A cysteine sits in a short loop on the surface of Protein FAM72 from Tubulinosematidae, with an asparagine on one side and a glycine on the other. The 71-residue minibinder explored here lays two helices against this region and runs its tail across the neighboring strands and loops. The structures and outcomes below are all computed, and none has been measured.

Target sequence: MPPKKDLIDNNLEERIYCLICKECKKNIVKFALKSCLLTNQSINFYSTNIISEEISTVNGYYKAHTCKCKVTDVGCINCGSIVGYHIIQPCTRCLNSKNNGHLWMFYESRVISSDSTNEYLLLDTKKKPIVQDIDVDR

Starting binder: LKEKIKRMRKSFEKQLLRALGDEKKTKELMKIFDEGMEKEGETIKGVFKVRHDILKKFGIELEQEKNIKPQ

Backbone model:
């Protein structure tokens, strides 16, 4: 196991997002990356491999539109809305392509994202704010 | 338990009304939904199945689910 290493680059190339369901505002993903399609870089999505109990695979299997990956729908279990899809079996093209390896995809139009990169960095420092510095005279 | 199913039902009704713009037809479809839930059982997976079956049978495309397809 390598020793712990502090993050030195204050200007990270990838931002970390948490996602909430657009329909019901439930937090459904804690750690996602924003990406675009290899075949159409104007189409954005969020991806992760770390899922929560707030989502479920539903509606059986089918083939993706652009490639032949076997996928299933991902639904928010709080409200029943479809929020993304899960790649059950990547096709040969996707297996051979350069990608981030994430299998859980979330539609940009179905989630509200929040950049949580700074919160991640703050948790790693273990610093506490000084709270007795506040004078209150209403 | 029952609170989640009620919430999912209310959300589906709202989505149908948004897509159809027809309150009478939405109510008719919600009767079919309720009949489907009675047969399928009141579970979270059951809600998704009945919801999906209705959208497919009646050719309904929800506004928030337009153009969402795996690439």
């Amino acid at each position: 196991m390598p020793p712990k290493k502090d993050l030195i680059d204050n200007n990270l190339e990838e931002r970390i997002y948490c996602l909430i369901c657009k329909e019901c505002k439930k937090n459904i993903v804690k750690f996602a990356l924003k990406s675009c399609l290899l075949t159409n870089q104007s189409i954005n999505f969020y991806s992760t491999n770390i899922i929560s109990e707030e989502i479920s695979t539903v509606n059986g299997y089918y083939k993706a539109h652009t490639c032949k990956c076997k996928v299933t729908d991902v639904g928010c279990i709080n409200c029943g809305s479809i929020v993304g899809y899960h790649i059950i079996q990547p096709c040969t093209r996707c297996l051979n392509s350069k990608n981030n390896g994430h299998l859980w995809m979330f539609y940009e139009s179905r989630v509200i994202s929040s950049d949580s990169t700074n919160e991640y960095l703050l948790l790693d420092t273990k610093k506490k704010p000084i709270v007795q510095d506040i004078d209150v005279d209403r | 338990l029952k609170e989640k199913i009620k919430r999912m039902r209310k959300s589906f009704e709202k989505q149908l009304l948004r897509a159809l713009g027809d309150e009478k037809k939405t109510k008719e479809l919600m009767k079919i939904f309720d009949e489907g839930m009675e047969k399928e059982g009141e579970t979270i997976k059951g809600v998704f199945k009945v919801r999906h079956d209705i959208l497919k049978k009646f050719g309904i495309e929800l506004e928030q689910e337009k153009n969402i397809k795996p690439q």

Every mutation is made in the binder, and each mutant is built on and compared with the running best, initially the starting design.

What happens with serine 11 to aspartate and glutamate 65 to alanine?

Result: The calculation strongly disfavors the pair and cannot place the binder reliably. Ser11, in helix 1, originally rests on the target's Cys79, and Glu65, in the tail, on its Ile82. Aspartate may bring charge too near the target's Glu23, while alanine offers less contact surface.

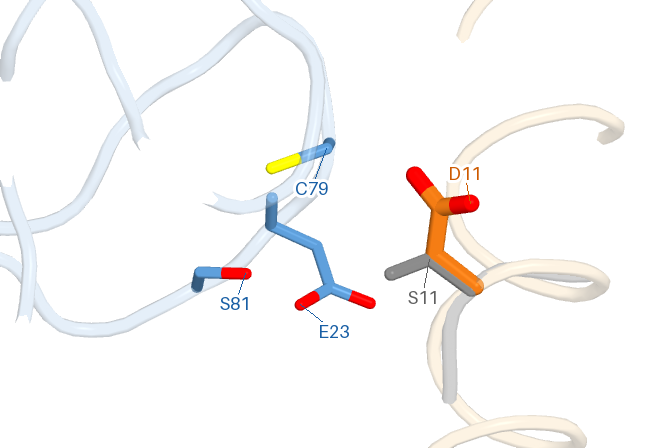
Serine 11 to aspartate, overlaid on the earlier pose near target Glu23, Cys79 and Ser81, with the old side chain gray, the new one orange and target residues blue. Here and below, any dashes link polar atoms that lie close in one sampled model; the text counts only contacts that most of the models share.

How about glutamine 15 to lysine with glutamate 65 to methionine?

Result: A large drop in affinity is expected, and no dependable pose emerges. Gln15, in helix 1, only grazes the target's Glu23 and Ser81, so the contacts explain little. Glu65 is again replaced, making it a suspect.

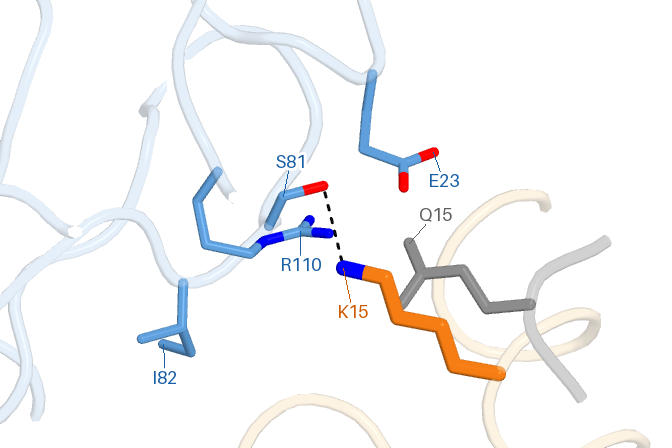
Glutamine 15 to lysine, with target Glu23, Ser81, Ile82 and Arg110.

What do arginine 51 to glutamate and histidine 52 to phenylalanine do?

Result: These helix 3 mutations are heavily disfavored, leaving the pose uncertain. Arg51 normally hydrogen-bonds to the backbone of the target's Gly80, and His52 touches its Asn59. Glutamate cannot donate that bond, a plausible cost.

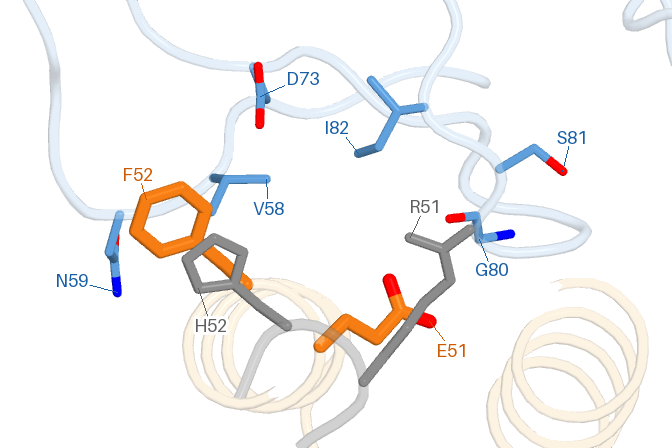
Arginine 51 to glutamate and histidine 52 to phenylalanine, with target Asn59, Asp73 and Gly80.

What about methionine 8 to leucine and arginine 51 to lysine?

Result: The mutant is expected to reduce affinity. In helix 1, Met8 covers the target's Cys79 and Gly80, but the shorter leucine reaches only Cys79. Lys51 preserves the bond to Gly80. Elsewhere, the salt bridge from binder Arg18 to target Glu23 disappears.

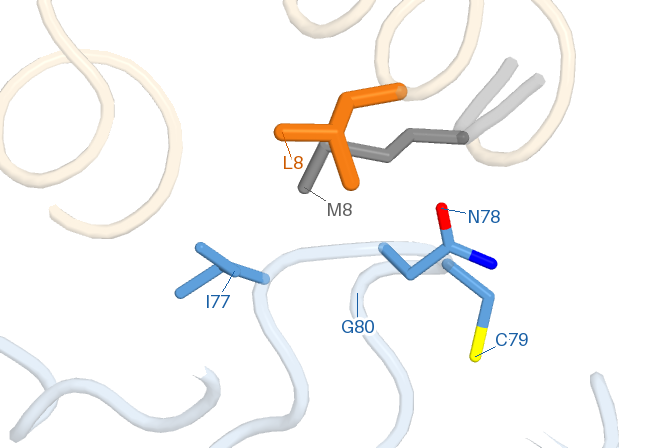
Methionine 8 to leucine, with target Ile77, Asn78, Cys79 and Gly80.

How does the binder respond to glutamine 15 to arginine and proline 70 to arginine?

Result: Predicted affinity falls sharply, with no convincing pose. Gln15 makes little contact, but the tail's Pro70 nestles among the target's Tyr62, Ala64, Val71 and Tyr85. A long, charged side chain probably suits that hydrophobic patch poorly.

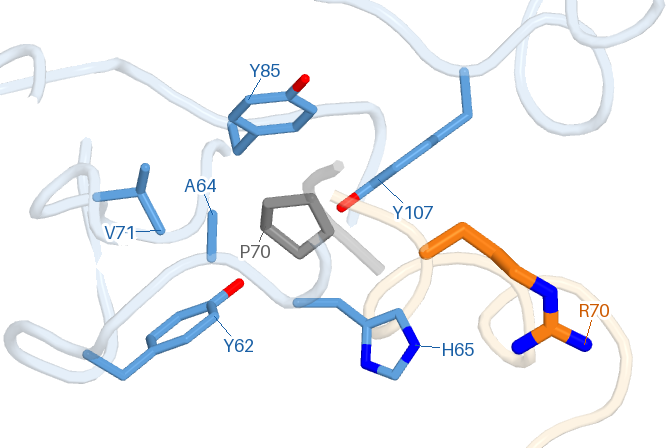
Proline 70 to arginine, overlaid on the earlier pose near target Tyr62, Ala64, Val71 and Tyr85.

What follows from arginine 18 to glutamate and arginine 51 to leucine?

Result: The calculation strongly disfavors them, and the binder's placement is unresolved. Reversing the charge of Arg18, in helix 1, could turn attraction to the target's Glu23 into repulsion. Leucine cannot supply Arg51's hydrogen bond to target Gly80.

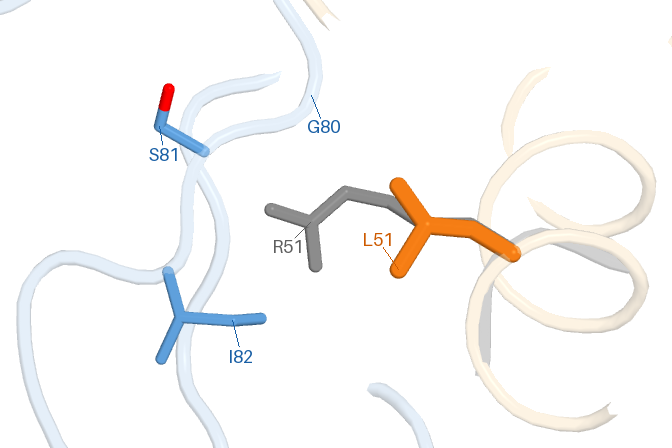
Arginine 51 to leucine, overlaid on the earlier pose near target Gly80, Ser81 and Ile82.

And arginine 7 to lysine with glutamine 64 to glutamate?

Result: Affinity is expected to stay about the same, so the starting design stays. Arg7, in helix 1, hydrogen-bonds to the target's Asn78, which lysine merely brushes. In the tail, Glu64 keeps glutamine's contact with target Arg110 and adds a backbone hydrogen bond, but approaches the like-charged Glu23. Gains and losses may cancel.

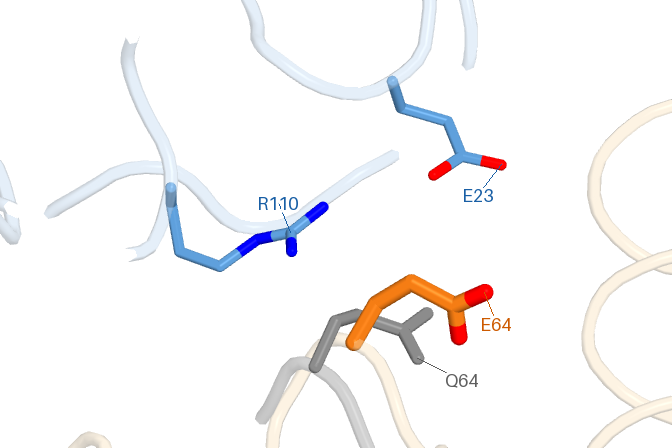
Glutamine 64 to glutamate, with target Glu23 and Arg110.

What comes of phenylalanine 48 to leucine and glutamine 64 to arginine?

Result: This mutant is expected to reduce affinity greatly and has no trustworthy pose. Phe48, in helix 3, lies across the target's Val58, Gly75, Gly80 and Ile82. Glycines leave a shallow surface that a flat ring may cover better than leucine. Arg64 could also repel the target's Arg110.

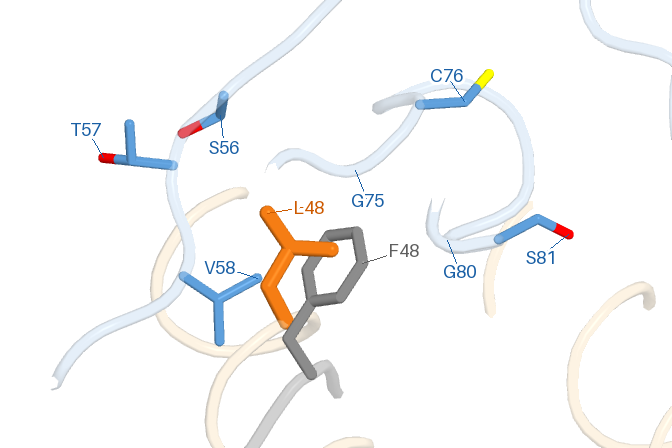
Phenylalanine 48 to leucine, with target Val58, Gly75 and Gly80.

How do glutamine 15 to alanine and lysine 69 to leucine fare?

Result: They are strongly disfavored by the calculation, which finds no reliable arrangement. Gln15 hardly meets the target, and the tail's Lys69 simply leans on target His65. These modest contacts do not explain so large a loss.

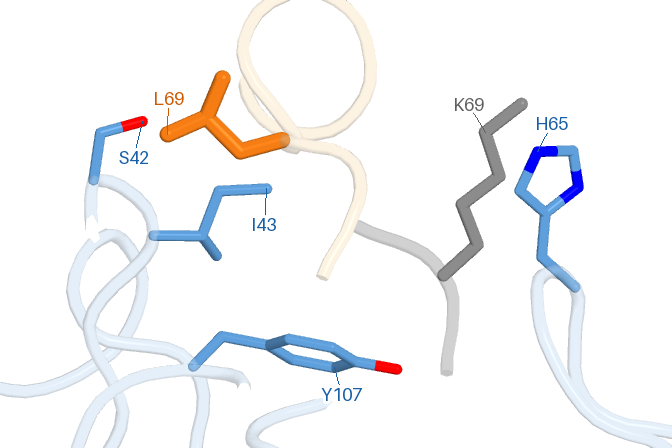
Lysine 69 to leucine, overlaid on the earlier pose near target Ile43, His65 and Tyr107.

What about glutamine 64 to methionine and proline 70 to valine?

Result: Expected affinity drops steeply, and the pose is again in doubt. Methionine removes a polar group beside the target's Arg110. Valine is hydrophobic enough for the patch around target Tyr62, so perhaps proline's rigidity matters too, helping align its backbone bond with target His65.

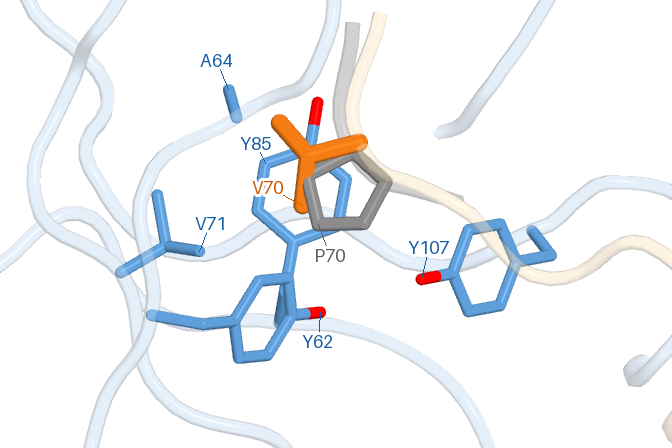
Proline 70 to valine, with target Tyr62, Ala64, Val71 and Tyr85.

What happens with serine 11 to tyrosine and glutamine 71 to phenylalanine?

Result: The pair is expected to enhance affinity and becomes the running best. Where serine touches only the target's Cys79, Tyr11 also reaches Glu23 and Cys24. At the tail's tip, Phe71 keeps glutamine's contact with target Leu37 but loses a backbone bond with Cys67. Added aromatic surface at either position could explain the gain.

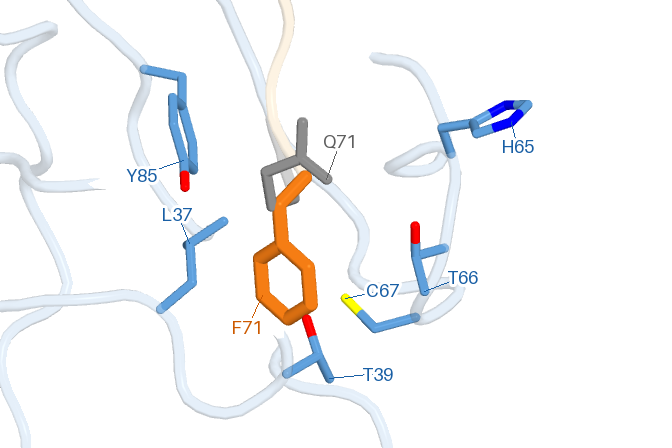
Glutamine 71 to phenylalanine, with target Leu37, Cys67 and Tyr85.

How about arginine 18 to lysine and phenylalanine 71 to glutamine?

Result: The calculation disfavors this combination. Lys18 retains the charge but not the salt bridge to the target's Glu23, perhaps for lack of reach. Gln71 still touches target Leu37 and makes backbone bonds with Thr66 and Cys67, which apparently do not compensate.

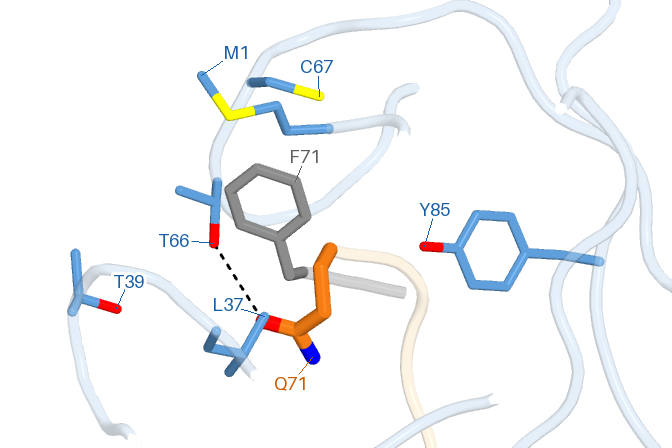
Phenylalanine 71 to glutamine, with target Leu37, Thr66 and Cys67.

What do lysine 45 to glutamine and glutamine 64 to asparagine do?

Result: Both carry forward, since the calculation favors the mutant. In helix 3, Lys45 bonds to the target's Thr57. Gln45 bonds to Ser56 and the backbones of Thr57 and Asn59, and lies against Val58. An amide both donates and accepts hydrogen bonds, which may suit this exposed backbone. Asn64 keeps a backbone bond to target Arg110 and adds a hydrogen bond to Glu23.

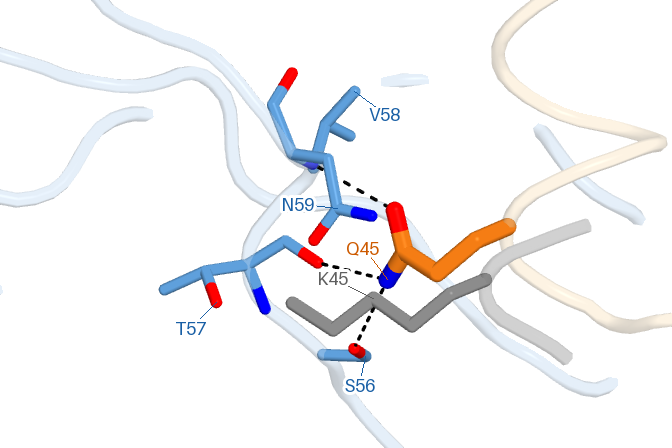
Lysine 45 to glutamine, with target Ser56, Thr57, Val58 and Asn59.

What follows from leucine 1 to methionine and isoleucine 68 to aspartate?

Result: Enhanced affinity is expected, making this the running best. Neither residue at the binder's N-terminus contacts the target steadily. In the tail, Ile68 rests on the target's Tyr107 and Arg110, whereas Asp68 hydrogen-bonds to Ser109 and forms a salt bridge with Arg110. That charge pairing is the likelier cause, although it is not tested alone.

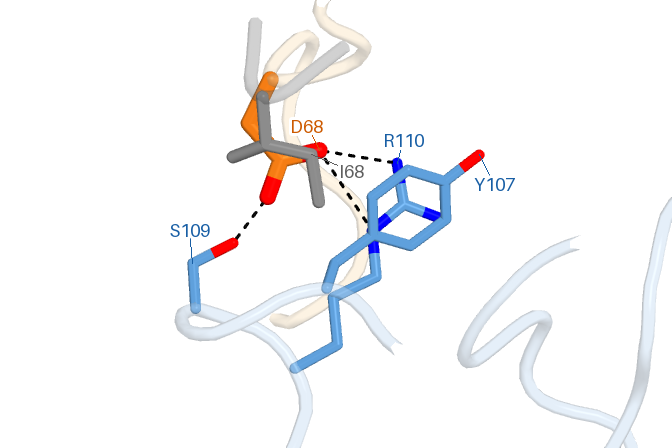
Isoleucine 68 to aspartate, with target Tyr107, Ser109 and Arg110.

And tyrosine 11 to methionine with glutamine 45 to asparagine?

Result: The mutant is expected to reduce affinity substantially. Met11 touches the target's Cys24 and Cys79 just as tyrosine now does, so those contacts reveal little. Asn45, one carbon shorter than glutamine, holds target Asn59 but loses Thr57 and Val58, suggesting that reach matters.

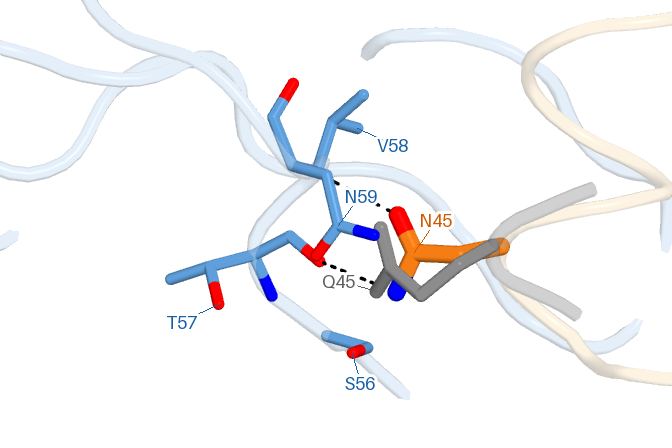
Glutamine 45 to asparagine, with target Thr57, Val58 and Asn59.

How do phenylalanine 48 to tyrosine and phenylalanine 71 to glutamine fare?

Result: They are disfavored by the calculation. Tyr48 keeps the ring's contacts and adds the target's Ile82. In the running best, Phe71 now occupies the patch of target Tyr62, Ala64, Val71 and Tyr85. Gln71 leaves it for Leu37 and bonds with His65 and Thr66, and the lost aromatic packing may be the cost.

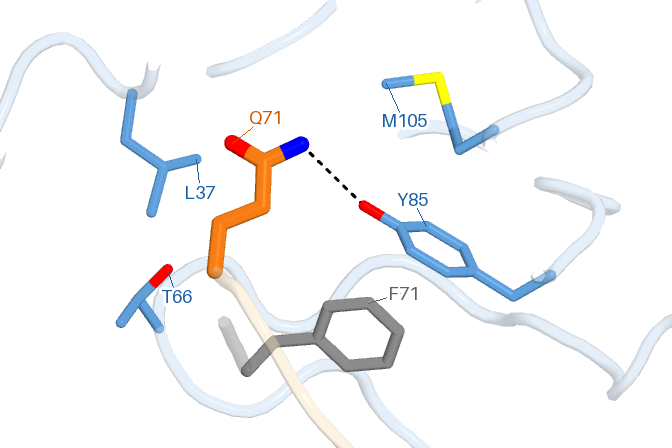
Phenylalanine 71 to glutamine, with the old binder overlaid on the new pose near target Leu37, Thr66 and Tyr85.

What about aspartate 68 to isoleucine and phenylalanine 71 to glutamine?

Result: Lower affinity is expected. Ile68 trades the polar links to the target's Ser109 and Arg110 for contact with Tyr107. Gln71 again vacates the hydrophobic patch, bonding instead to target Thr39 and Thr66. Either loss could be responsible.

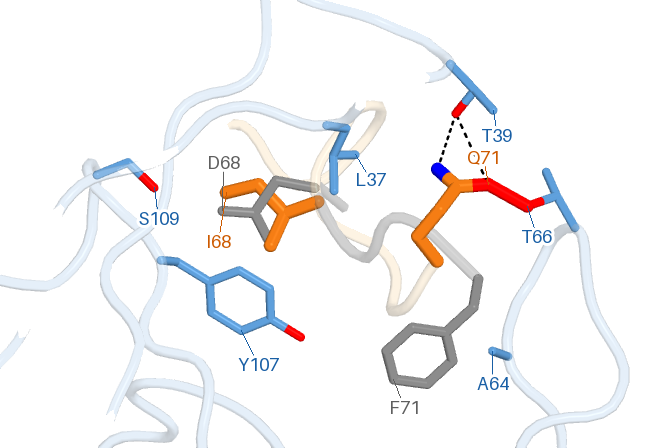
Aspartate 68 to isoleucine and phenylalanine 71 to glutamine, with the old binder overlaid on the new pose near target Thr39, Thr66, Tyr107 and Ser109.

What comes of tyrosine 11 to serine and aspartate 68 to isoleucine?

Result: The calculation strongly disfavors the pair. Ser11 retains the target's Cys79 but loses Cys24. Ile68 touches target Ile82, Tyr107 and Arg110 without forming a salt bridge. The drop exceeds that of the previous mutant, which also has Ile68, hinting that the ring at position 11 matters.

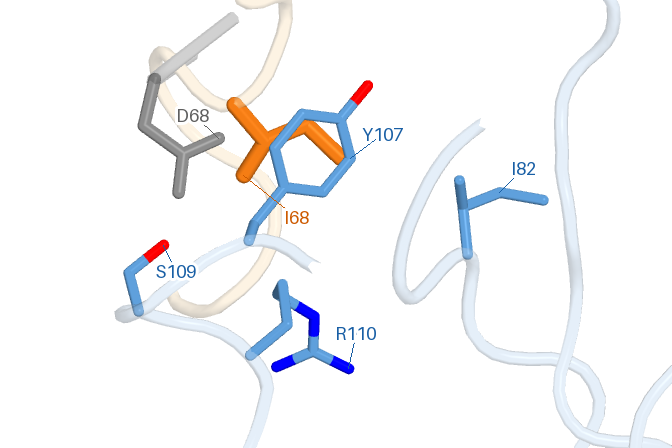
Aspartate 68 to isoleucine, with target Ile82, Tyr107, Ser109 and Arg110.

The overall best carries Met1, Tyr11, Gln45, Asn64, Asp68 and Phe71. It has a confidently modelled interface and is expected to enhance affinity greatly over the start.

Final binder: MKEKIKRMRKYFEKQLLRALGDEKKTKELMKIFDEGMEKEGETIQGVFKVRHDILKKFGIELENEKNDKPF

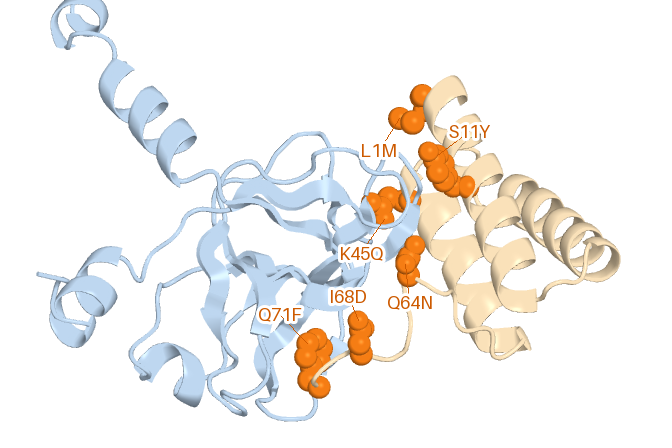
The final complex, with the target pale blue, the binder pale orange and side chains that differ from the start as orange spheres.

What does this target want from a binder? Because the mutations come in pairs, each preference is an inference. Around the target's Cys79 and Gly80, the predictions favor broad packing from binder Met8, Tyr11 and Phe48, with Arg51 donating a backbone-directed hydrogen bond. They favor a long amide at binder position 45 for target Thr57 to Asn59, Arg18 and Asn64 opposite target Glu23, and an acid at 68 opposite target Ser109 and Arg110. The tail does best retaining Glu65 and Lys69, with a rigid Pro70 and an aromatic residue at 71 for the patch around target Tyr62 and Tyr85.

The predictions argue against shrinking the side chains at binder positions 8, 11, 45 and 48, removing the positive charge at 51, and replacing Arg18, Pro70 or the ring at 71.